Reading a minibinder interface on ureidoglycolate hydrolase

The binder covers a patch of strands and loops on ureidoglycolate hydrolase from Alphaproteobacteria, where nonpolar side chains lie among charged groups and exposed backbone. It is a helical protein of 71 residues that faces this surface with its second and third helices. Every structure and binding effect described here is computed, and none is measured.

Target sequence: MTSGHGIEIETLTPEAFAPFGRVFHPHEIPDFDLPTKSVHRFPWQCDGPLILQLISFKPQPFKVHKIERHFHVTESRMHIGGSPTVIVVSEPAEEVPTPAKLRAFRLDRQGIMFKLGTWHAVDAYPLGNEPGLFLFLSDKETQSELFDNPVAEPKRSIIRTYDENPPEILVD

Starting binder: MSEEDMAGLTQEERLRYQRDREVARLERLLAGTTDPKKRAAIMEQIAEVRKWYNESIKTVREYEAEQARRR

Structure prediction before any mutation:
């Protein structure tokens, strides 16, 4: 049923995203202000070795089947090419978010850093026929539990499935 | 505290250390800043750093408690 219960896509701003993490946007006051550059630090957290990946999110139906959260890295994603792409998030919480608590943001050459424990869809959803291309920064052990040596009960993440009626993203 | 001293700390202890280190750096920046508007902005940055790390610590505590209940 899609009547009025879908997730509307929001414009990505630091204010709107604040419950879920940070947007990579300059601070009002740089951490260091030099003659030829300004430096803006972000509170990246990673409990273990880092891994840098390039992820190509393929066009797919706008339905959220799986949602996850990570506890050892403030996972970061920077959209660098292809179609503008939607991410779906909810605030850190022990309970799986109900569909009403899910929010969706369009990324187009923008990047974000999740808080520890922010719920996010395992997939992202391109708004066109081309994949959405992301630089993806995480920790090796989290990624190993999901990809290299997948385990049924990850120790660094929680994964949940929306079964029969996956929440739907409203695309106009 | 050095990287060597962080060895053996729990994740929560590392987060507290990182928070305190960043706050200390911003407090030094504040101490060297005289413009009232810039001082106010740095004070807001300090508050945001504390909030971010304190929320991270809360999340880690909740996750560790949940894992203990599931064993």
């Amino acid at each position: 049923m899609t009547s009025g219960h879908g997730i509307e896509i929001e414009t990505l701003t630091p204010e709107a995203f604040a419950p879920f993490g940070r947007v990579f946007h300059p601070h009002e006051i740089p951490d260091f202000d030099l003659p030829t550059k300004s430096v803006h630090r972000f509170p990246w957290q990673c409990d273990g070795p880092l891994i840098l990946q390039l992820i190509s999110f393929k066009p797919q139906p706008f339905k959220v089947h799986k949602i996850e959260r990570h506890f050892h890295v403030t996972e970061s994603r920077m959209h660098i090419g292809g179609s503008p792409t939607v991410i779906v998030v909810s605030e850190p919480a022990e309970e799986v978010p109900t569909p009403a608590k899910l929010r969706a943001f369009r990324l187009d050459r923008q990047g974000i850093m999740f808080k520890l424990g922010t719920w996010h869809a395992v997939d992202a959803y391109p708004l066109g026929n081309e994949p959405g291309l992301f630089l993806f920064l995480s920790d090796k052990e989290t990624q190993s539990e999901l990809f290299d040596n997948p385990v049924a009960e990850p120790k660094r993440s929680i994964i949940r499935t929306y079964d029969e009626n996956p929440p739907e993203i409203l695309v106009d | 505290m050095s990287e060597e001293d962080m060895a053996g700390l729990t994740q929560e202890e590392r987060l507290r250390y990182q928070r305190d280190r960043e706050v200390a750096r911003l407090e030094r920046l504040l101490a060297g800043t005289t413009d009232p508007k810039k001082r106010a902005a740095i004070m807001e940055q300090i508050a945001e750093v504390r909030k971010w790390y304190n929320e991270s610590i809360k999340t880690v505590r909740e996750y560790e408690a949940e894992q203990a209940r599931r064993r």

Each mutant is compared with the parent sequence, meaning the best design so far. All substitutions are in the binder.

Problem. How does the starting design respond to Gln11 to Lys in helix 2 and Lys38 to Trp in helix 3?

Solution. Predicted binding is essentially unchanged, so the parent sequence stays. Lys11 gains a salt bridge to target Asp47 but gives up glutamine's hydrogen bond to the target's Phe71 backbone. Trp38 extends packing from target Ile29 to Glu28, while binder Trp52 loses a hydrogen bond. The gains and losses may cancel.

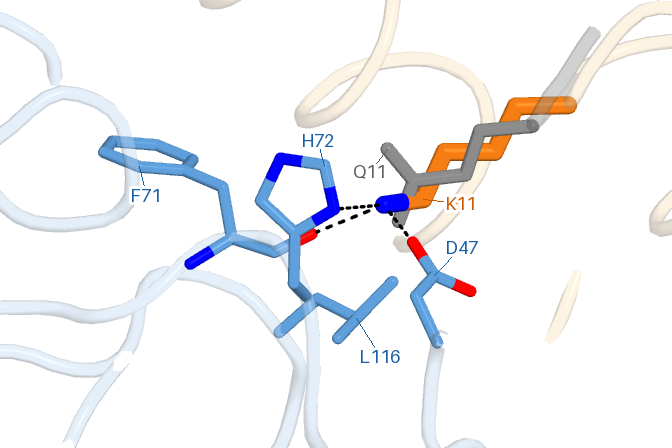
Gln11 to Lys near target Asp47, Phe71, His72 and Leu116, with the old side chain gray, the new one orange and target residues blue. Only one of the repeated predictions is pictured each time, with dashes for its possible hydrogen bonds; the text follows the consensus of the predictions, so the two can differ.

Problem. What follows from Tyr53 to Phe in helix 3?

Solution. The mutant ranks level with the parent sequence and is not kept. Both rings rest against target Pro43 and Gln45, which suggests that the hydroxyl contributes little.

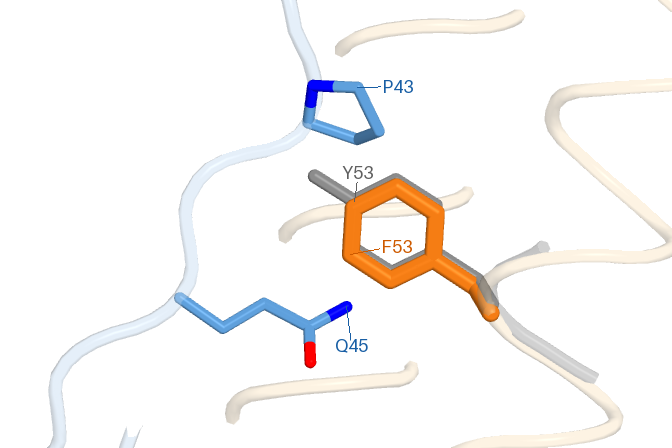
Tyr53 to Phe beside target Pro43 and Gln45.

Problem. What is the effect of binder Gln45 to Arg in helix 3?

Solution. Predicted binding is improved, and this mutant becomes the parent sequence. Glutamine hydrogen-bonds to the target's Ile29 backbone. Arginine keeps that bond, and on the target it also reaches the Arg41 backbone, packs against and hydrogen-bonds to His27, and forms a salt bridge with Asp31. Its length and multiple hydrogen-bond donors probably suit this spread of polar groups.

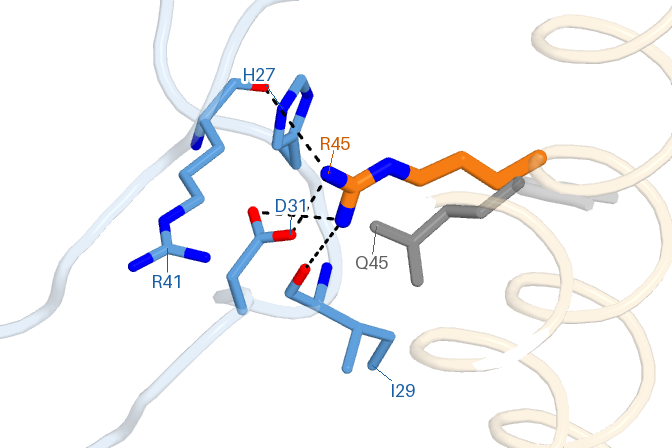
Binder Gln45 to Arg among target His27, Ile29, Asp31 and Arg41.

Problem. How do Lys38 to Arg, Tyr53 to Arg and Tyr63 to Phe, all in helix 3, fare together?

Solution. The mutant ranks lower and is dropped. Arg38 still lies against target Ile29, but Arg53 keeps only target Pro43 and loses Gln45. Phe63 stays on target Phe71 and Ile158, trading its packing and backbone hydrogen bond at Lys155 for contact with Arg156. Binder Ser56 also leaves target Leu116. Thinner packing may be the cost, though no substitution can be singled out.

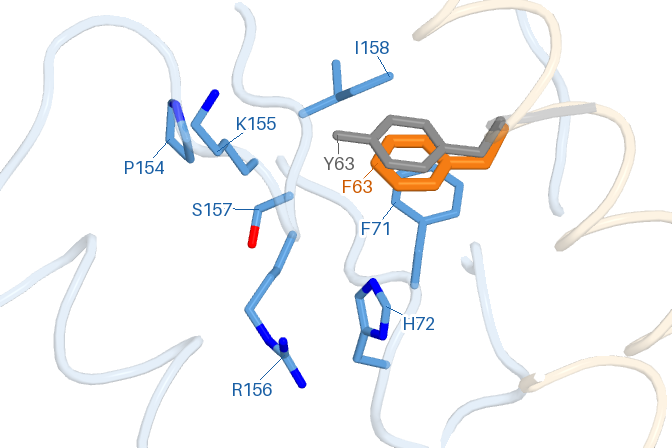
Tyr63 to Phe near target Phe71, His72 and the stretch from Pro154 to Ile158.

Problem. What happens with Gln18 to His and Leu26 to His in helix 2, plus Glu48 to Asp in helix 3?

Solution. The mutant scores about the same, leaving the parent sequence in place. All three original residues merely graze the target, and neither histidine finds a firm contact. Asp48 gains a salt bridge to target Arg22, perhaps offset by hydrogen bonds lost at binder Arg45, Trp52 and Ser56.

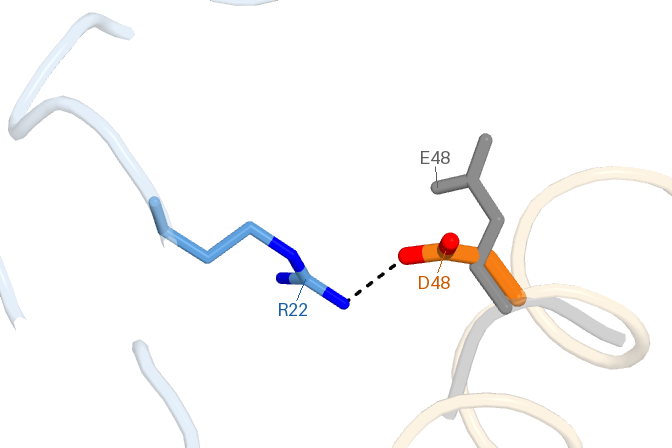
Glu48 to Asp beside target Arg22.

Problem. Helix 3 takes Arg45 to His, Trp52 to Met and Tyr53 to Leu. How does it compare?

Solution. Predicted binding barely moves, and nothing is carried forward. His45 holds target His27 but loses the salt bridge and backbone bonds. Met52 retains tryptophan's packing on target Arg22, Pro43, Met113 and Lys115, without Gly21, Thr74 or the Pro43 hydrogen bond. Leu53 packs as tyrosine does. New contacts from binder Gln18, Arg25 and Leu29 may compensate.

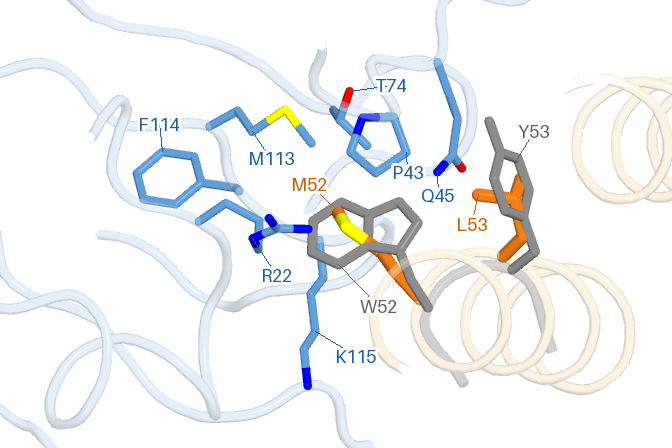
Trp52 to Met and Tyr53 to Leu near target Arg22, Pro43, Gln45, Met113 and Lys115.

Problem. What comes of Glu55 to Asp, Ser56 to Asn and Glu66 to Arg in helix 3?

Solution. The combination is superior by the score and becomes the parent sequence. Asp55 keeps the salt bridge to target Lys115 and adds packing against it. Asn56 still touches target Leu116 and hydrogen-bonds to its backbone, whereas serine bonds to target Gln45. Binder Thr59 gains a bond to the Leu116 backbone too. Unlike the unengaged glutamate, Arg66 lies on target Ile158, despite the nearby positive Arg160. A closer fit to the target's Lys115 and Leu116 loop is a plausible cause, but the credit belongs to the set.

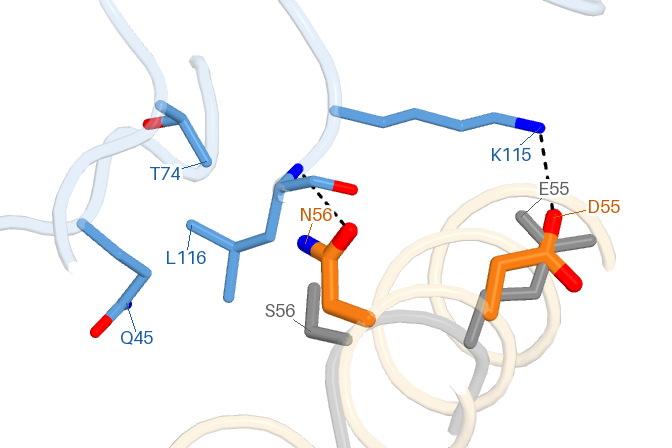
Ser56 to Asn and Glu55 to Asp near target Gln45, Thr74, Lys115 and Leu116.

Problem. What does Thr59 to Ser do in helix 3?

Solution. It ranks about even, and threonine stays. Serine preserves the packing and backbone hydrogen bond at target Leu116 but loses Phe71. Threonine's extra methyl group therefore seems dispensable.

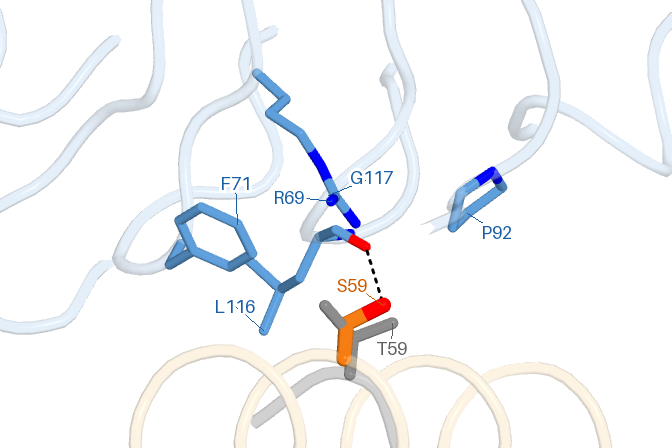
Thr59 to Ser near target Phe71, Pro92, Leu116 and Gly117.

Problem. How does Leu15 to Tyr in helix 2 compare?

Solution. Predicted binding is about unchanged, so leucine remains. The larger ring keeps contact with target Gln45 and reaches Leu116, and binder Trp52 gains a hydrogen bond to that glutamine. The contacts do not explain why these additions bring no benefit.

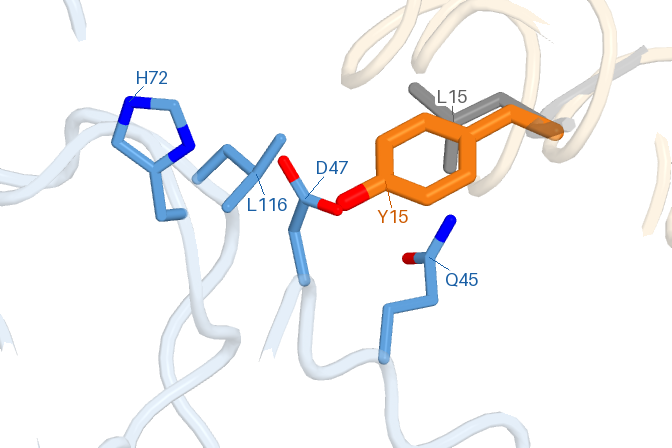
Leu15 to Tyr near target Gln45, Asp47, His72 and Leu116.

Problem. What results from Arg45 to Glu, Glu48 to Lys and Trp52 to Asp in helix 3?

Solution. The mutant scores level with the parent sequence and is not adopted. Arginine's polar network disappears, as does tryptophan's broad packing around target Met113. Glu45 and Asp52 instead form salt bridges with target Arg22, which position 48 only brushes before and after. Pairing with that positive charge may make up for the losses, so neither original residue appears irreplaceable.

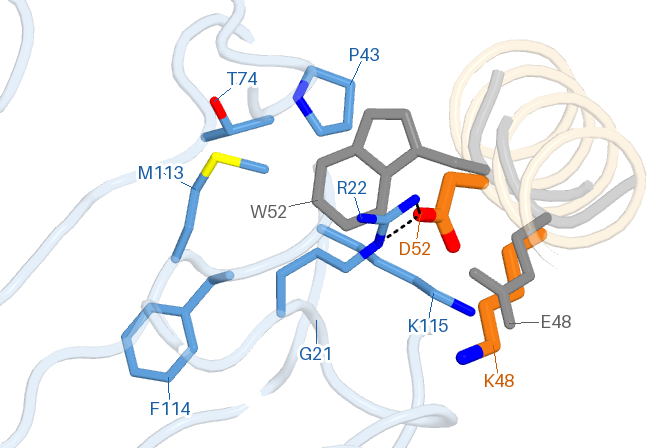
Trp52 to Asp and Glu48 to Lys near target Arg22, Pro43, Met113 and Lys115.

Problem. How does the binder fare with Leu15 to Ala in helix 2 and Asp55 to Tyr in helix 3?

Solution. Predicted binding is greatly reduced, and the pair is discarded. Alanine scarcely reaches target Gln45, where leucine packs. Tyr55 lies against target Pro92 and Lys115 and bonds to the Leu116 backbone, but the Lys115 salt bridge is gone, as is binder Asn56's backbone bond. Lost charge pairing, lost packing or both could be responsible.

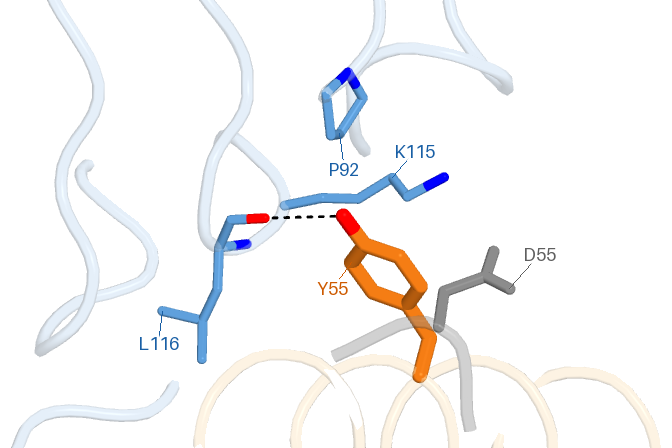
Asp55 to Tyr beside target Pro92, Lys115 and Leu116.

Problem. What about Arg14 to Asn in helix 2, with Arg45 to Tyr and Asn56 to Ala in helix 3?

Solution. Together they are expected to hurt, so the parent sequence stands. Asn14 loses arginine's salt bridge to target Asp47. Tyr45 packs against and hydrogen-bonds to target His27 and Asp31, but lacks the salt bridge and backbone bonds. Ala56 has no polar side chain to bond to target Leu116, and binder Thr59 loses its bond there too. These polar losses probably add up.

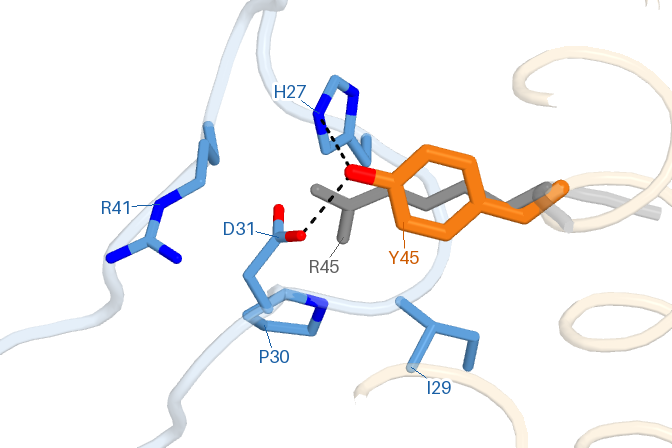
Arg45 to Tyr among target His27, Ile29, Pro30, Asp31 and Arg41.

Problem. What is the effect of Tyr63 to Asn and Glu64 to Asn in helix 3?

Solution. The mutant ranks higher and becomes the parent sequence. Asn63 keeps target Phe71 but gives up His72 and the Lys155 backbone bond, while position 64 has no lasting contact either way. Target Pro43 now meets binder Glu22 instead of Trp52 and Tyr53, and Trp52 bonds to target Gln45. The binder may settle differently, but the contacts offer no clear explanation.

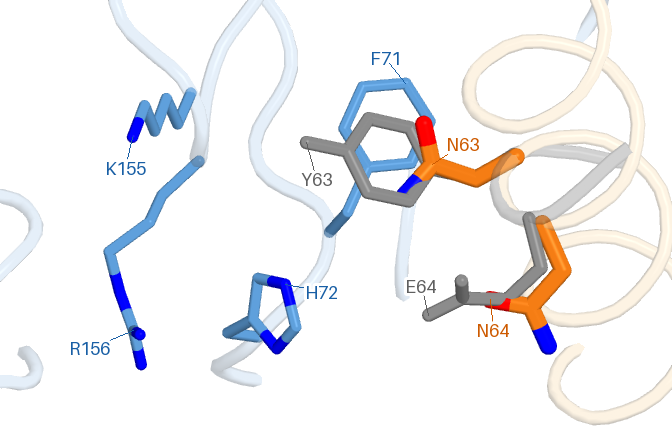
Tyr63 to Asn and Glu64 to Asn near target Phe71, His72, Lys155 and Arg156.

Problem. What follows from Arg21 to Gln in helix 2, with Met43 to Arg and Tyr53 to Phe in helix 3?

Solution. The ranking hardly shifts, and none is kept. Binder positions 21 and 43 stay clear of the target. Phe53 trades tyrosine's packing and hydrogen bond at target Gln45 for packing on Pro43, where binder Trp52 also returns. The hydroxyl again appears optional.

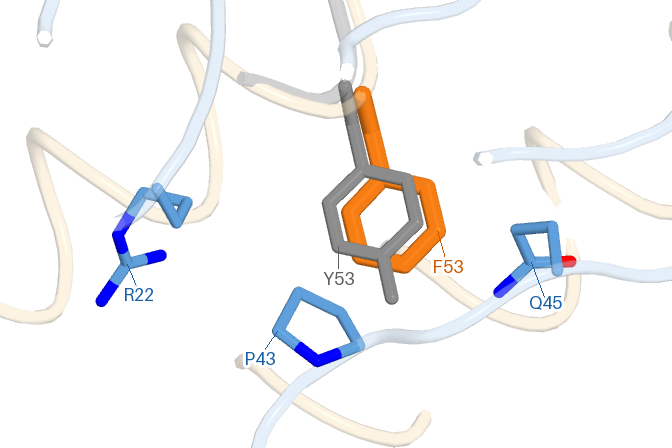
Tyr53 to Phe near target Arg22, Pro43 and Gln45.

Problem. How do Leu29 to Met in helix 2, Thr34 to Ser in the following loop and Met43 to Arg in helix 3 compare?

Solution. Predicted binding stays much the same, as the parent sequence is retained. Leucine skims target Ile29 and Pro30, whereas methionine rests on Asp31, a charged partner that probably offers it little. Binder positions 34 and 43 make no persistent contact before or after.

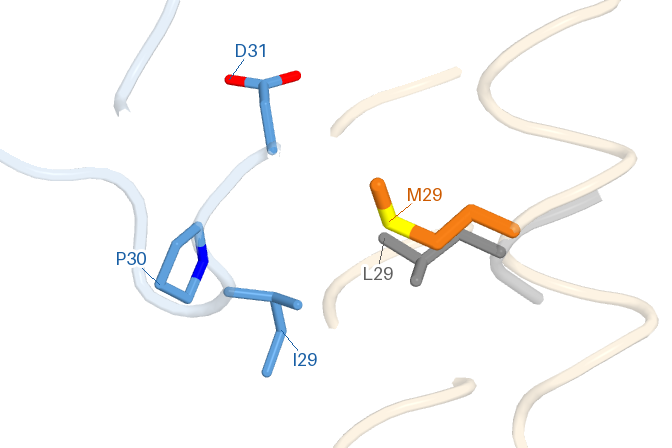
Leu29 to Met beside target Ile29, Pro30 and Asp31.

The best design carries Gln45 to Arg, Glu55 to Asp, Ser56 to Asn, Tyr63 to Asn, Glu64 to Asn and Glu66 to Arg. It ranks far above the start, with a confidently predicted interface.

Final binder: MSEEDMAGLTQEERLRYQRDREVARLERLLAGTTDPKKRAAIMERIAEVRKWYNDNIKTVRENNARQARRR

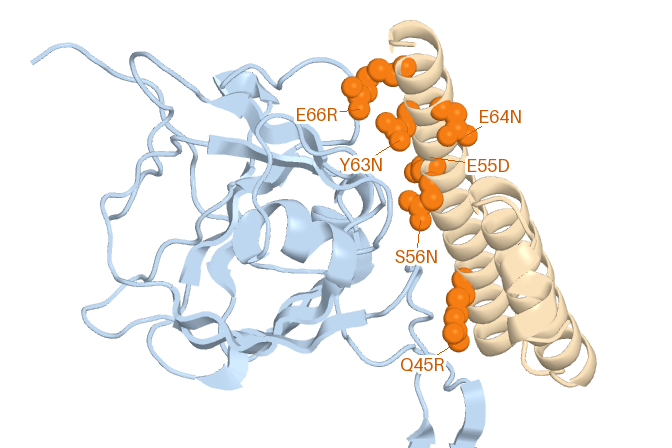
The whole final complex, with the target pale blue, the binder pale orange and side chains that differ from the start as orange spheres.

The predictions favor a helix 3 that matches the target's charges and exposed backbone. Arginine at binder position 45, facing target His27 and Asp31, is the only substitution that helps in isolation. An acid at 55 suits target Lys115, while asparagine at 56 and a small hydroxyl side chain at 59 suit the Leu116 backbone. Trp52 supplies broad packing, although methionine, or aspartate paired with target Arg22, is tolerated alongside other changes. Position 53 accepts aromatic or aliphatic packing, and 63 needs no ring. In helix 2, the predictions favor keeping Arg14 opposite target Asp47 and a sizeable side chain at 15.

They disfavor combinations that remove the Lys115 salt bridge while shrinking position 15, strip polar contacts from 14, 45 and 56, or place Arg53 alongside Arg38 and Phe63. Extra bulk at 15, 29 or 38 brings no predicted gain in the mutants tried.